Scientist: The target is an arsenate reductase / phosphotyrosine protein phosphatase from Pseudomonadota, and the chain we have may be only one domain of it.
Target sequence: MTRDRPYNVLFLCTGNSARSIMGEAIINRIGAGKFNGYSAGSMPKGEVHPLAINLLNKLNYDTGALRSKSWEEFTAAGAPELDFVFTVCDNAANEVCPIWPGQPMTAHWGLPDPAEAQGDEAQRALAFADTYRMLNNRIGIFASLPLASLDELSLQNRLNDIGRLKASAVPERA
The starting binder is a 66-residue minibinder.
Starting design: SMSPRERRLYEMYRLTMKAMIKKLKNKEAREKFKRALKKAKSLEKIKALHRELFEEVEKEKEEAKQ

The two are predicted to dock like this:
């Protein structure tokens, strides 16, 4: 069975400045025509991290529409009806997904905070590239799933398995 | 009182925070936040409490890493 409208996917993180921003950008590129990507934070920083912007610009994303914003925007009457919510921070609070109108399917895809990386500017930029690569891998797998034909339990299990992919299992740390 | 949107937001925070409180390992902290949550009757108050609860949950996670 084919779907007649795109799936709405929210990437949720505390600050909505790096990991969730990259997730939004990636799904909108990989999933053009099939997915609408969004991001939000429970305690938004109000701006996108400069290293996230720099990376996405180098990868030829249009970054002009990306902004750090509160999850509250997605409870407004005109907000998109969410189909999936992925929590992408690795902190304990982000393991708790908010209760959303419409009851989207949720999974925890926690990743280390690239902003906490140690080292010089090149090493810190590499941490953002590593985070991007991990998200791109997870989102690529997700976008390839036969979403319309999987039953709910099978789909949930596959989403949870994607979230268990370890950073060390990503083949290119370089 | 609250508009319909504010009520939806309030309930979103309330239910999310109940789940966060369950993750707290410190029994005294759980009871403190349970009582405080019952008293937070406005969106402003529940959001302020959410920030406090977030800090407590993160504090416990950091301590468990040691």
């Amino acid at each position: 069975m084919t779907r007649d409208r795109p799936y709405n996917v929210l990437f949720l993180c505390t600050g909505n400045s790096a990991r969730s921003i990259m997730g939004e950008a990636i799904i909108n590129r990989i999933g053009a025509g099939k997915f609408n990507g969004y991001s939000a934070g429970s305690m938004p920083k109000g701006e996108v991290h400069p290293l996230a912007i720099n990376l996405l610009n180098k990868l030829n994303y249009d970054t002009g529409a990306l902004r750090s914003k509160s999850w509250e925007e997605f409870t407004a009457a005109g907000a998109p009806e969410l189909d999936f919510v992925f929590t992408v921070c690795d902190n304990a609070a982000n393991e708790v997904c908010p209760i959303w109108p419409g009851q989207p399917m949720t999974a925890h895809w926690g990743l280390p905070d690239p902003a906490e990386a140690q080292g010089d500017e090149a090493q810190r930029a590499l941490a953002f590239a590593d985070t991007y690569r991990m998200l791109n891998n997870r989102i690529g797998i997700f976008a390839s799933l036969p979403l319309a034909s999987l039953d709910e339990l099978s789909l949930q299990n596959r989403l949870n398995d994607i979230g268990r992919l370890k950073a060390s299992a990503v083949p290119e740390r370089a | 009182s609250m508009s319909p949107r504010e009520r939806r937001l309030y309930e979103m925070y309330r239910l999310t925070m109940k789940a966060m409180i369950k993750k707290l390992k410190n029994k005294e902290a759980r009871e403190k936040f349970k009582r405080a949550l019952k008293k937070a009757k406005s969106l402003e108050k529940i959001k302020a409490l959410h920030r406090e609860l977030f800090e407590e949950v993160e504090k416990e996670k950091e301590e468990a890493k040691q």
Where do the two meet?

Colleague: On the target, at a helix running from Trp71 to Thr75, the loop from Asn94 to Pro101, and a smaller patch around Thr14, Ser42 and Met43. The binder uses two helices. On helix 1, Arg5, Leu9, Met12 and Tyr13 face the target's Trp71 helix, while Leu15, Thr16, Met20 and Lys23 lie along the loop. On helix 3, Lys47 pairs with the target's Glu72, and His50, Arg51 and Phe54 cover the Met43 patch. Keep in mind that all of this is computed: a structure prediction model's interface score, not a lab assay, decides whether a mutant counts as better or worse.

Scientist: Start with a double mutant, Arg5Glu with Lys61Leu. What's the verdict?

Colleague: Unfavourable, with weaker predicted binding, so the starting design remains the current lead. Arg5, early in helix 1, hydrogen-bonds to the backbone of the target's Glu72 and rests on Ala76. Glu5 keeps Ala76 but trades that bond for one to the backbone of Ala77. Lys61, late in helix 3, only grazes Asn91, and Leu61 sits more firmly on it. A likely reason is charge: Glu5 puts a negative group near the target's acidic Glu72 and Glu73. The two swaps come together, though, so neither can be blamed alone.

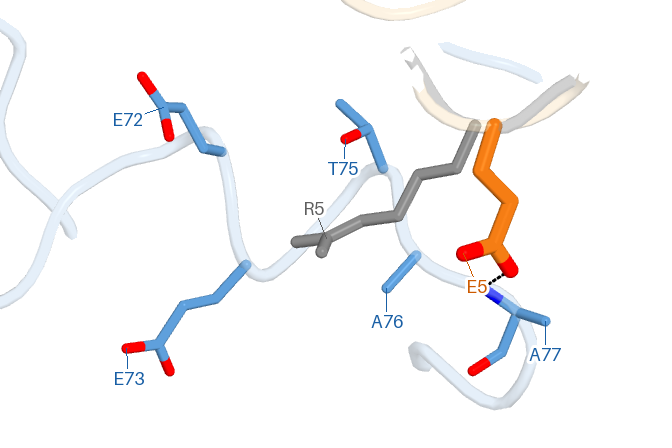
Close-up of Arg5Glu, with the old side chain in gray, the new one in orange and the target's Glu72, Glu73, Thr75, Ala76 and Ala77 in blue. Dashes in these pictures mark polar contacts in a single prediction; the text counts only contacts that most of the models share.

Scientist: Next, Arg8Trp, also on helix 1. Is it predicted to strengthen or weaken binding?

Colleague: Predicted to weaken it, so the lead stays. Arg8 makes only a light touch on the target's Thr75. Trp8 finds a larger partner, Trp100, but the whole binder shifts in the model. Perhaps so bulky a ring can't be accommodated without disturbing the original fit; the new contact by itself doesn't explain the loss.

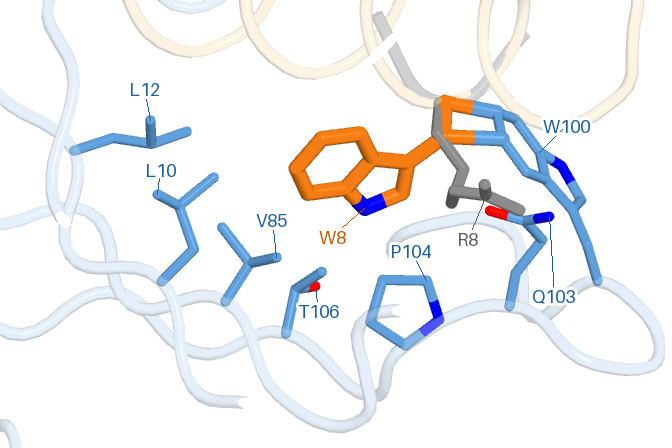
Close-up of Arg8Trp, with the old binder laid onto the new pose and the target's Trp100, Gln103 and Pro104 among the residues drawn.

Scientist: Is Phe54His with Lys61Arg, both on helix 3, an upgrade?

Colleague: No, more of a sidegrade: predicted binding is about the same, and the lead doesn't change. His54 covers the target's Thr14 and Met43 just as Phe54 does. Arg61 gains a hydrogen bond to the backbone of Asp90 and sits against Asn91, where Lys61 has little hold. One swap may be offsetting the other, but the pair can't show that.

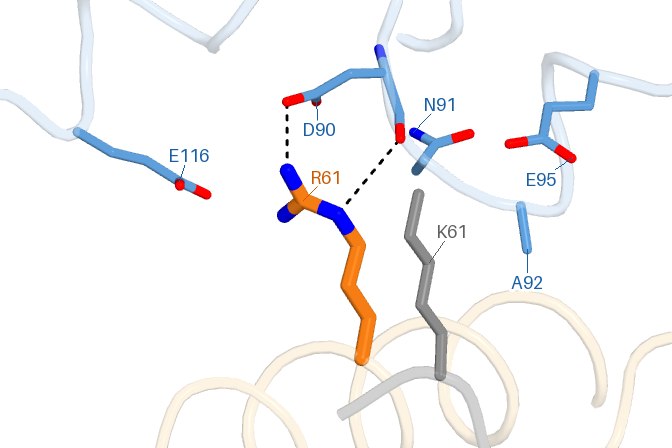
Close-up of Lys61Arg, with the target's Asp90, Asn91, Ala92, Glu95 and Glu116.

Scientist: Would His50Val, in the middle of helix 3, disrupt binding to the target?

Colleague: Yes, binding is predicted to be badly disrupted, and the lead stands. His50 nestles against the target's Ser42 and Met43. With Val50 the model no longer places the binder with any confidence, so there are no new contacts to read. My inference is that losing histidine's polar ring matters here, since valine is smaller and purely greasy.

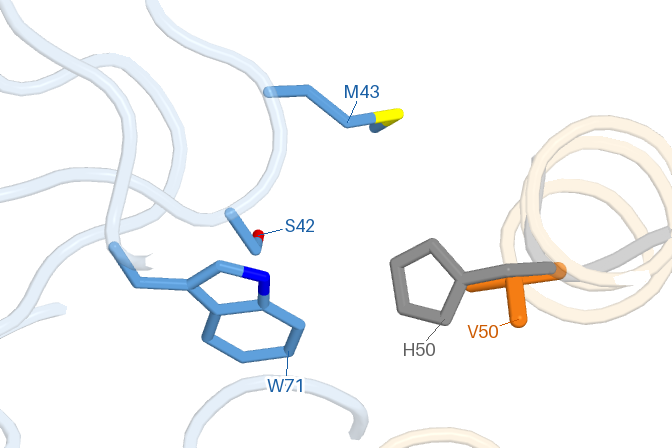
Close-up of His50Val, with the variant laid onto the earlier design's pose and the target's Ser42, Met43 and Trp71 drawn.

Scientist: And Val57Leu, one turn beyond Phe54: does it show enhanced predicted affinity over the current lead?

Colleague: No, comparable, so it isn't carried forward. Val57 has no lasting contact with the target. The longer Leu57 reaches Ala92 and Ala93, and Phe54 picks up Asn91. Alanines offer little surface to grip, which may be why the extra contact earns nothing.

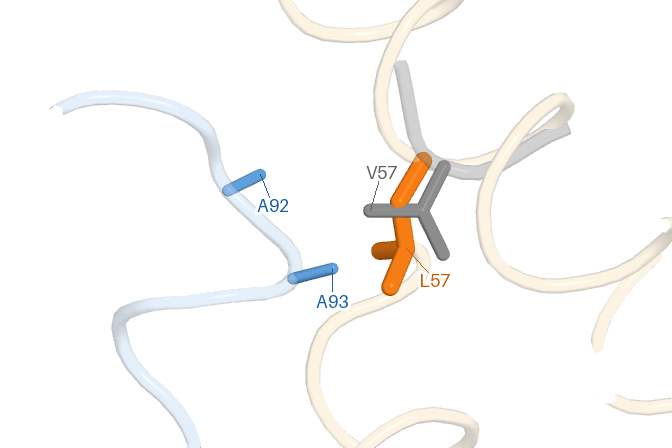
Close-up of Val57Leu, with the target's Ala92 and Ala93.

Scientist: What's the verdict on Ala19Ile plus His50Ala?

Colleague: Unfavourable, with far weaker predicted binding; the lead is unchanged. Ala19, on helix 1, lies lightly against the target's Val96, and His50 holds Ser42 and Met43. In the mutant, neither new residue has a dependable position. Ile19 may be too bulky beside Val96, and Ala50 gives up the histidine ring, but the pair doesn't say which does the damage.

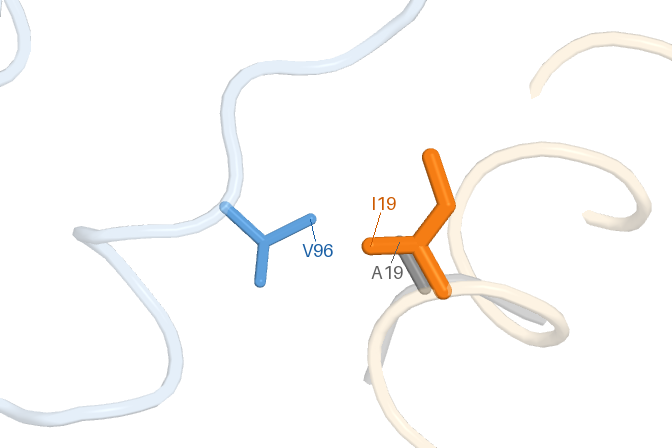
Close-up of Ala19Ile, with the variant laid onto the earlier design's pose and the target's Val96 drawn.

Scientist: Is Phe54Met predicted to strengthen or weaken binding?

Colleague: To weaken it, so Phe54 stays in the lead. Met54 still covers the target's Thr14 and Met43, so the list of contacts doesn't account for the drop. The plausible difference is the side chain itself: methionine is flexible and lacks phenylalanine's flat aromatic face.

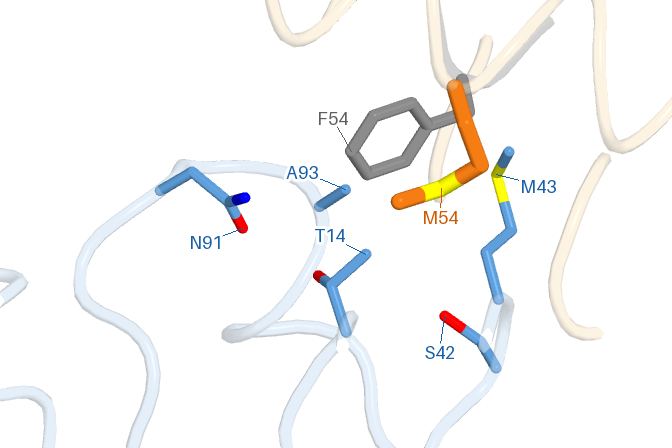
Close-up of Phe54Met, with the target's Thr14, Ser42, Met43, Asn91 and Ala93.

Scientist: Is Met12Ile with Lys61Arg an upgrade?

Colleague: Yes, a predicted upgrade, and this mutant becomes the current lead. Met12 spreads over the target's Trp71, Thr75, Pro98 and Trp100. Ile12 keeps Trp71 and Pro98, adds Pro101 and gives up the other two. Arg61 now forms a salt bridge with Glu95 and rests on Ala92. Nearby, Thr16 gains a hydrogen bond to the backbone of Ile99, while Tyr13 loses its bond to Trp71. Opposite charges meeting at Arg61 probably help, but the gain belongs to the pair.

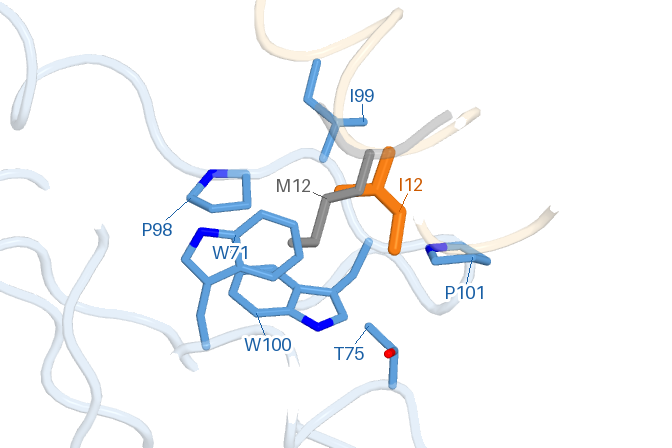
Close-up of Met12Ile, with the target's Trp71, Thr75, Pro98, Ile99, Trp100 and Pro101.

Scientist: On that new lead, would Lys47Glu at the start of helix 3's contact face disrupt binding?

Colleague: Yes, severely, according to the prediction, so Lys47 is kept. It forms a salt bridge with the target's Glu72. Glu47 reverses the charge, and the model loses confidence in where the binder sits. Repulsion between two acids is the natural inference.

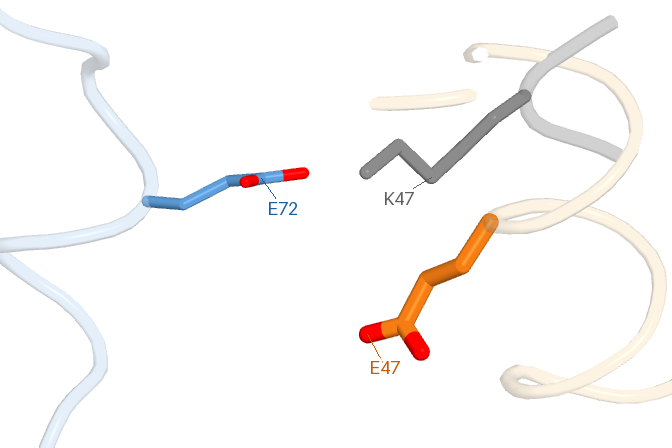
Close-up of Lys47Glu, with the target's Glu72.

Scientist: Does Glu11Arg on helix 1 show enhanced predicted affinity over the current lead?

Colleague: Yes, enhanced, and it's carried forward as the new lead. Glu11 has no steady partner, whereas Arg11 lies against the target's Pro101. Around it, Arg5 gains Thr75 and Ile12 regains Trp100. There are costs: Lys23 loses its salt bridge with Glu95, and Arg51 lets go of Met43. Arginine's longer side chain probably lets an idle position take part.

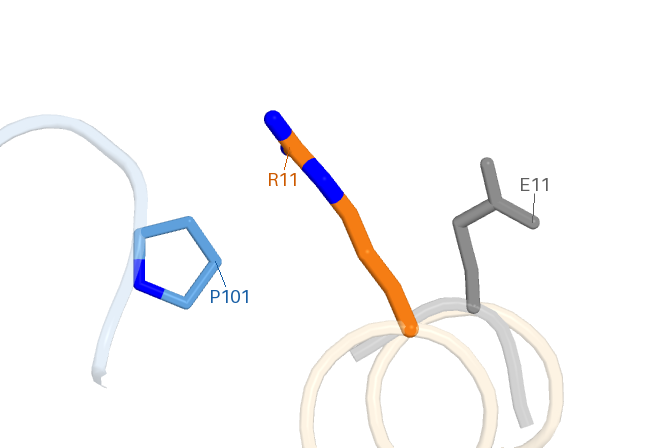
Close-up of Glu11Arg, with the target's Pro101.

Scientist: What's the verdict on Ala19Gly with Met20Val?

Colleague: Unfavourable, with much weaker predicted binding, so the lead holds. Ala19 brushes the target's Val96 and Ile99, and Gly19 touches nothing reliably. Val20 still meets Val96 as Met20 does, but Lys23 loses its contact there. Glycine tends to loosen a helix, and valine is shorter than methionine; either could contribute, and the two aren't separated.

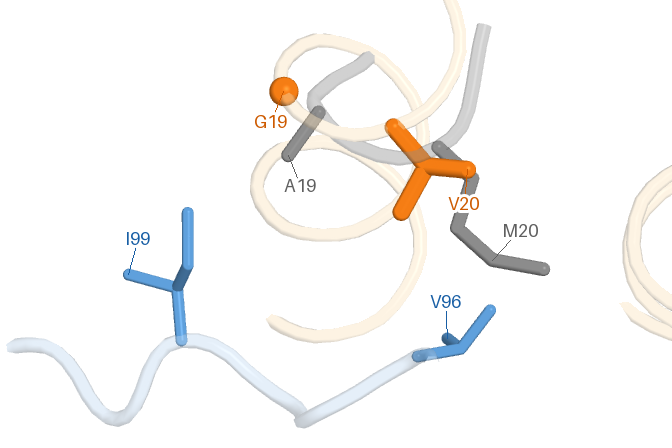
Close-up of Met20Val and Ala19Gly, with the target's Val96 and Ile99.

Scientist: Is Leu9Phe together with Lys23Arg predicted to strengthen or weaken binding?

Colleague: Predicted to weaken it, and the lead is retained. Leu9 sits on the target's Trp71, Glu72 and Thr75. Phe9 keeps all three and adds Trp100, while Arg23 gains a hydrogen bond to Asn94. Yet Arg5 loses its bonds to Thr75 and to the backbone of Glu72. The larger ring at position 9 may crowd Arg5, though the double mutant can't prove it.

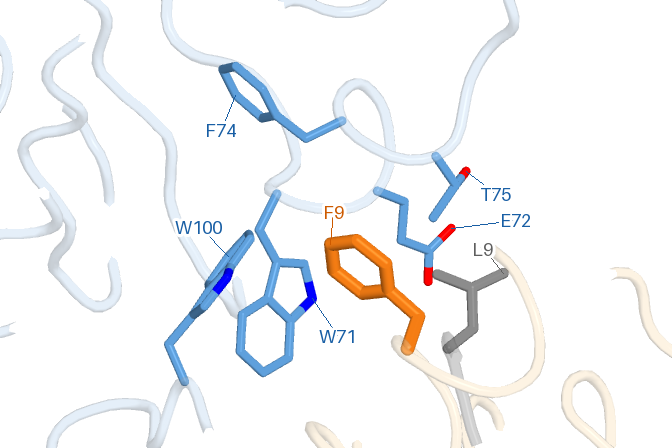
Close-up of Leu9Phe, with the target's Trp71, Glu72, Phe74, Thr75 and Trp100.

Scientist: Is Lys23His, on its own, an upgrade?

Colleague: No, more of a sidegrade, with predicted binding about level and Lys23 left in the lead. Both side chains rest on the target's Val96. With that contact preserved, little seems to be lost or gained.

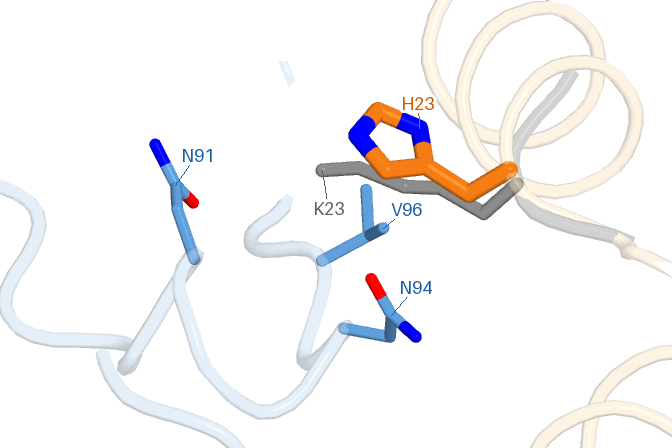
Close-up of Lys23His, with the target's Asn91, Asn94 and Val96.

Scientist: Would Leu9Trp with Leu15Val disrupt binding?

Colleague: Yes, a large predicted loss, so both leucines stay. Trp9 keeps the target's Trp71 and Thr75 and adds Trp100, but leaves Glu72. Val15 holds Ile99 and Pro101 just as Leu15 does. As with Phe9, Arg5 loses both of its hydrogen bonds, which again fits an oversized ring at position 9, with the caveat that Leu15 changes too.

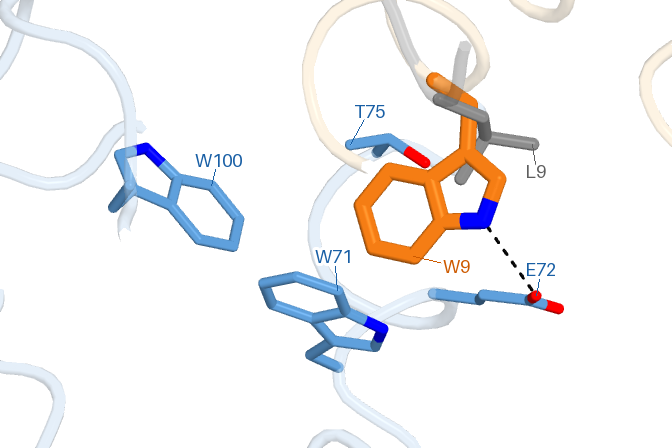
Close-up of Leu9Trp, with the target's Trp71, Glu72, Thr75 and Trp100.

Scientist: Does His50Phe plus Val57Ala show enhanced predicted affinity?

Colleague: No, greatly diminished, and the lead is untouched. Phe50 covers the target's Ser42 and Met43, where His50 in this lead covers Met43 alone. Ala57 gives up a faint touch on Asn94. The binder also shifts, and Arg11 loses Pro101. Phenylalanine keeps a ring but not histidine's polarity, which may be what counts, unless Ala57 shares the blame.

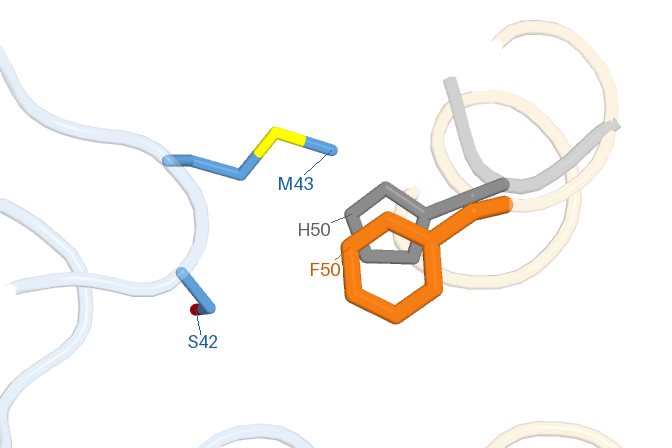
Close-up of His50Phe, with the target's Ser42 and Met43.

Scientist: What's the verdict on Thr16Asn, at the middle of helix 1?

Colleague: Favourable: binding is predicted to improve, and this mutant takes over as the lead. Thr16 hydrogen-bonds to the backbone of the target's Ile99 and touches Pro98. Asn16 keeps that bond and packs against Trp71 and Ile99 instead. Tyr13 regains its bond to Trp71, and Lys23 now bonds to Asn94, side chain and backbone. Leu9 loses Trp71 and Arg11 loses Pro101. Asparagine is polar, like threonine, but longer, which may let it hold the bond and reach Trp71 as well.

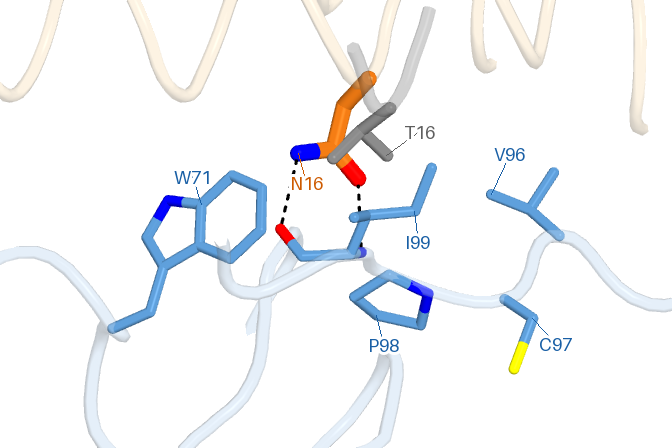
Close-up of Thr16Asn, with the target's Trp71, Val96, Cys97, Pro98 and Ile99.

Scientist: Try Lys47Glu again on this lead. Is it predicted to strengthen or weaken binding?

Colleague: Neither; predicted binding stays about the same, so the lead keeps Lys47. The salt bridge with the target's Glu72 is replaced by two like charges side by side. That should be unfavourable, and on the earlier lead the same swap is far worse. The contacts don't explain why it's tolerated here.

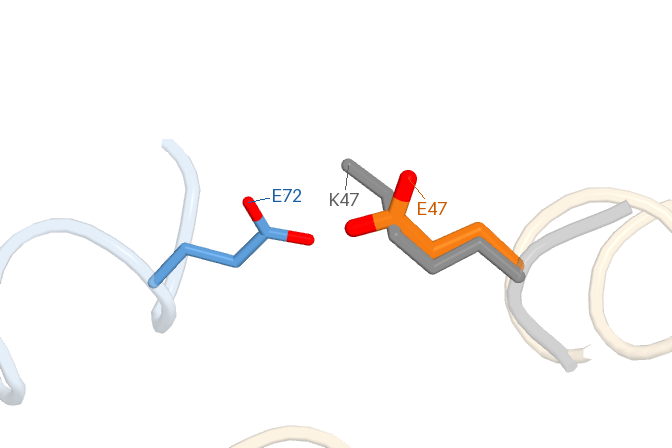
Close-up of Lys47Glu on the newer lead, with the target's Glu72.

Scientist: Is Tyr13His with Asn16Asp an upgrade?

Colleague: No, a steep predicted downgrade. Tyr13 hydrogen-bonds to the target's Trp71 and Glu72 and packs on both, and Asn16 has its bond to the Ile99 backbone. Once both change, the model can't settle the binder on the site. His13 is a smaller ring, and Asp16 brings a negative charge; either might be responsible.

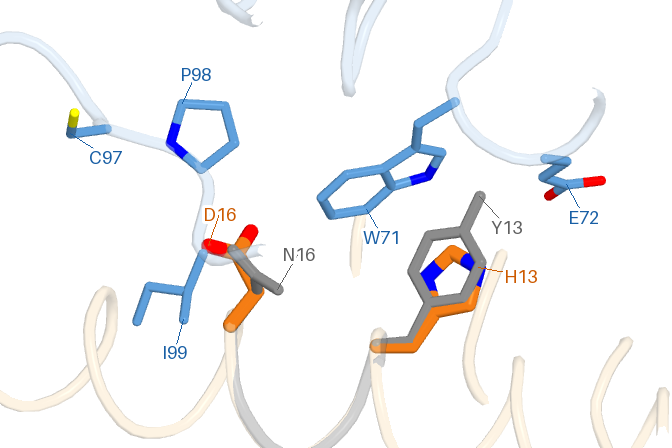
Close-up of Asn16Asp and Tyr13His, with the variant laid onto the earlier design's pose and the target's Trp71, Glu72, Cys97, Pro98 and Ile99 drawn.

Scientist: So which design is the overall best?

Colleague: The Thr16Asn mutant, which also carries Met12Ile, Lys61Arg and Glu11Arg. It's predicted to be far better than the starting design, with a confidently modelled interface.
Final design: SMSPRERRLYRIYRLNMKAMIKKLKNKEAREKFKRALKKAKSLEKIKALHRELFEEVEKEREEAKQ

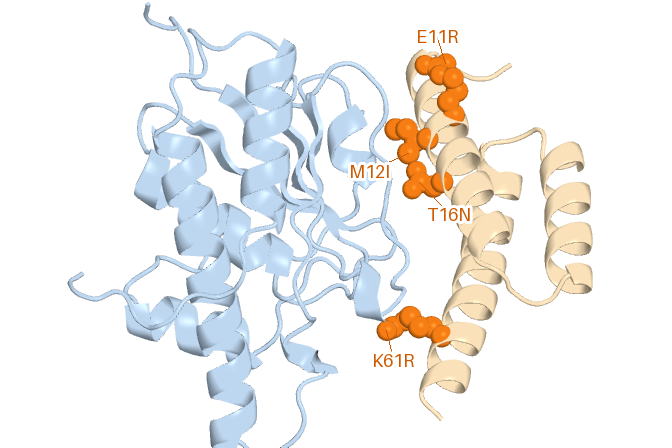
The whole final complex, with the target in pale blue, the binder in pale orange and the side chains that differ from the start as orange spheres.

Scientist: What does this target want from a binder?

Colleague: The predictions favor a helix 1 that fits the Trp71 helix and the neighbouring loop closely. Position 5 suits arginine, which bonds to Thr75 and the Glu72 backbone. Position 9 suits leucine; both larger rings do worse, though each comes with a second swap. Isoleucine at 12 and arginine at 11 sit in improved designs, with isoleucine's share unproven. Tyrosine at 13 and asparagine at 16 supply hydrogen bonds alongside packing. Position 23 is more forgiving, since histidine matches lysine there.

On helix 3, histidine at 50 looks hardest to replace: valine alone fails badly, and alanine and phenylalanine fail in pairs. Phenylalanine at 54 beats methionine. Arginine at 61 reaches the target's acidic Glu116 in the final model, as does Lys65. Lysine at 47 is the safer choice opposite Glu72, though its importance depends on the background.

What to avoid, on these predictions, is acid facing the target's glutamates, oversized rings on helix 1 at positions 8 and 9, and changes at Ala19, where both tested pairs fare far worse. Whether any of these designs truly binds remains unknown.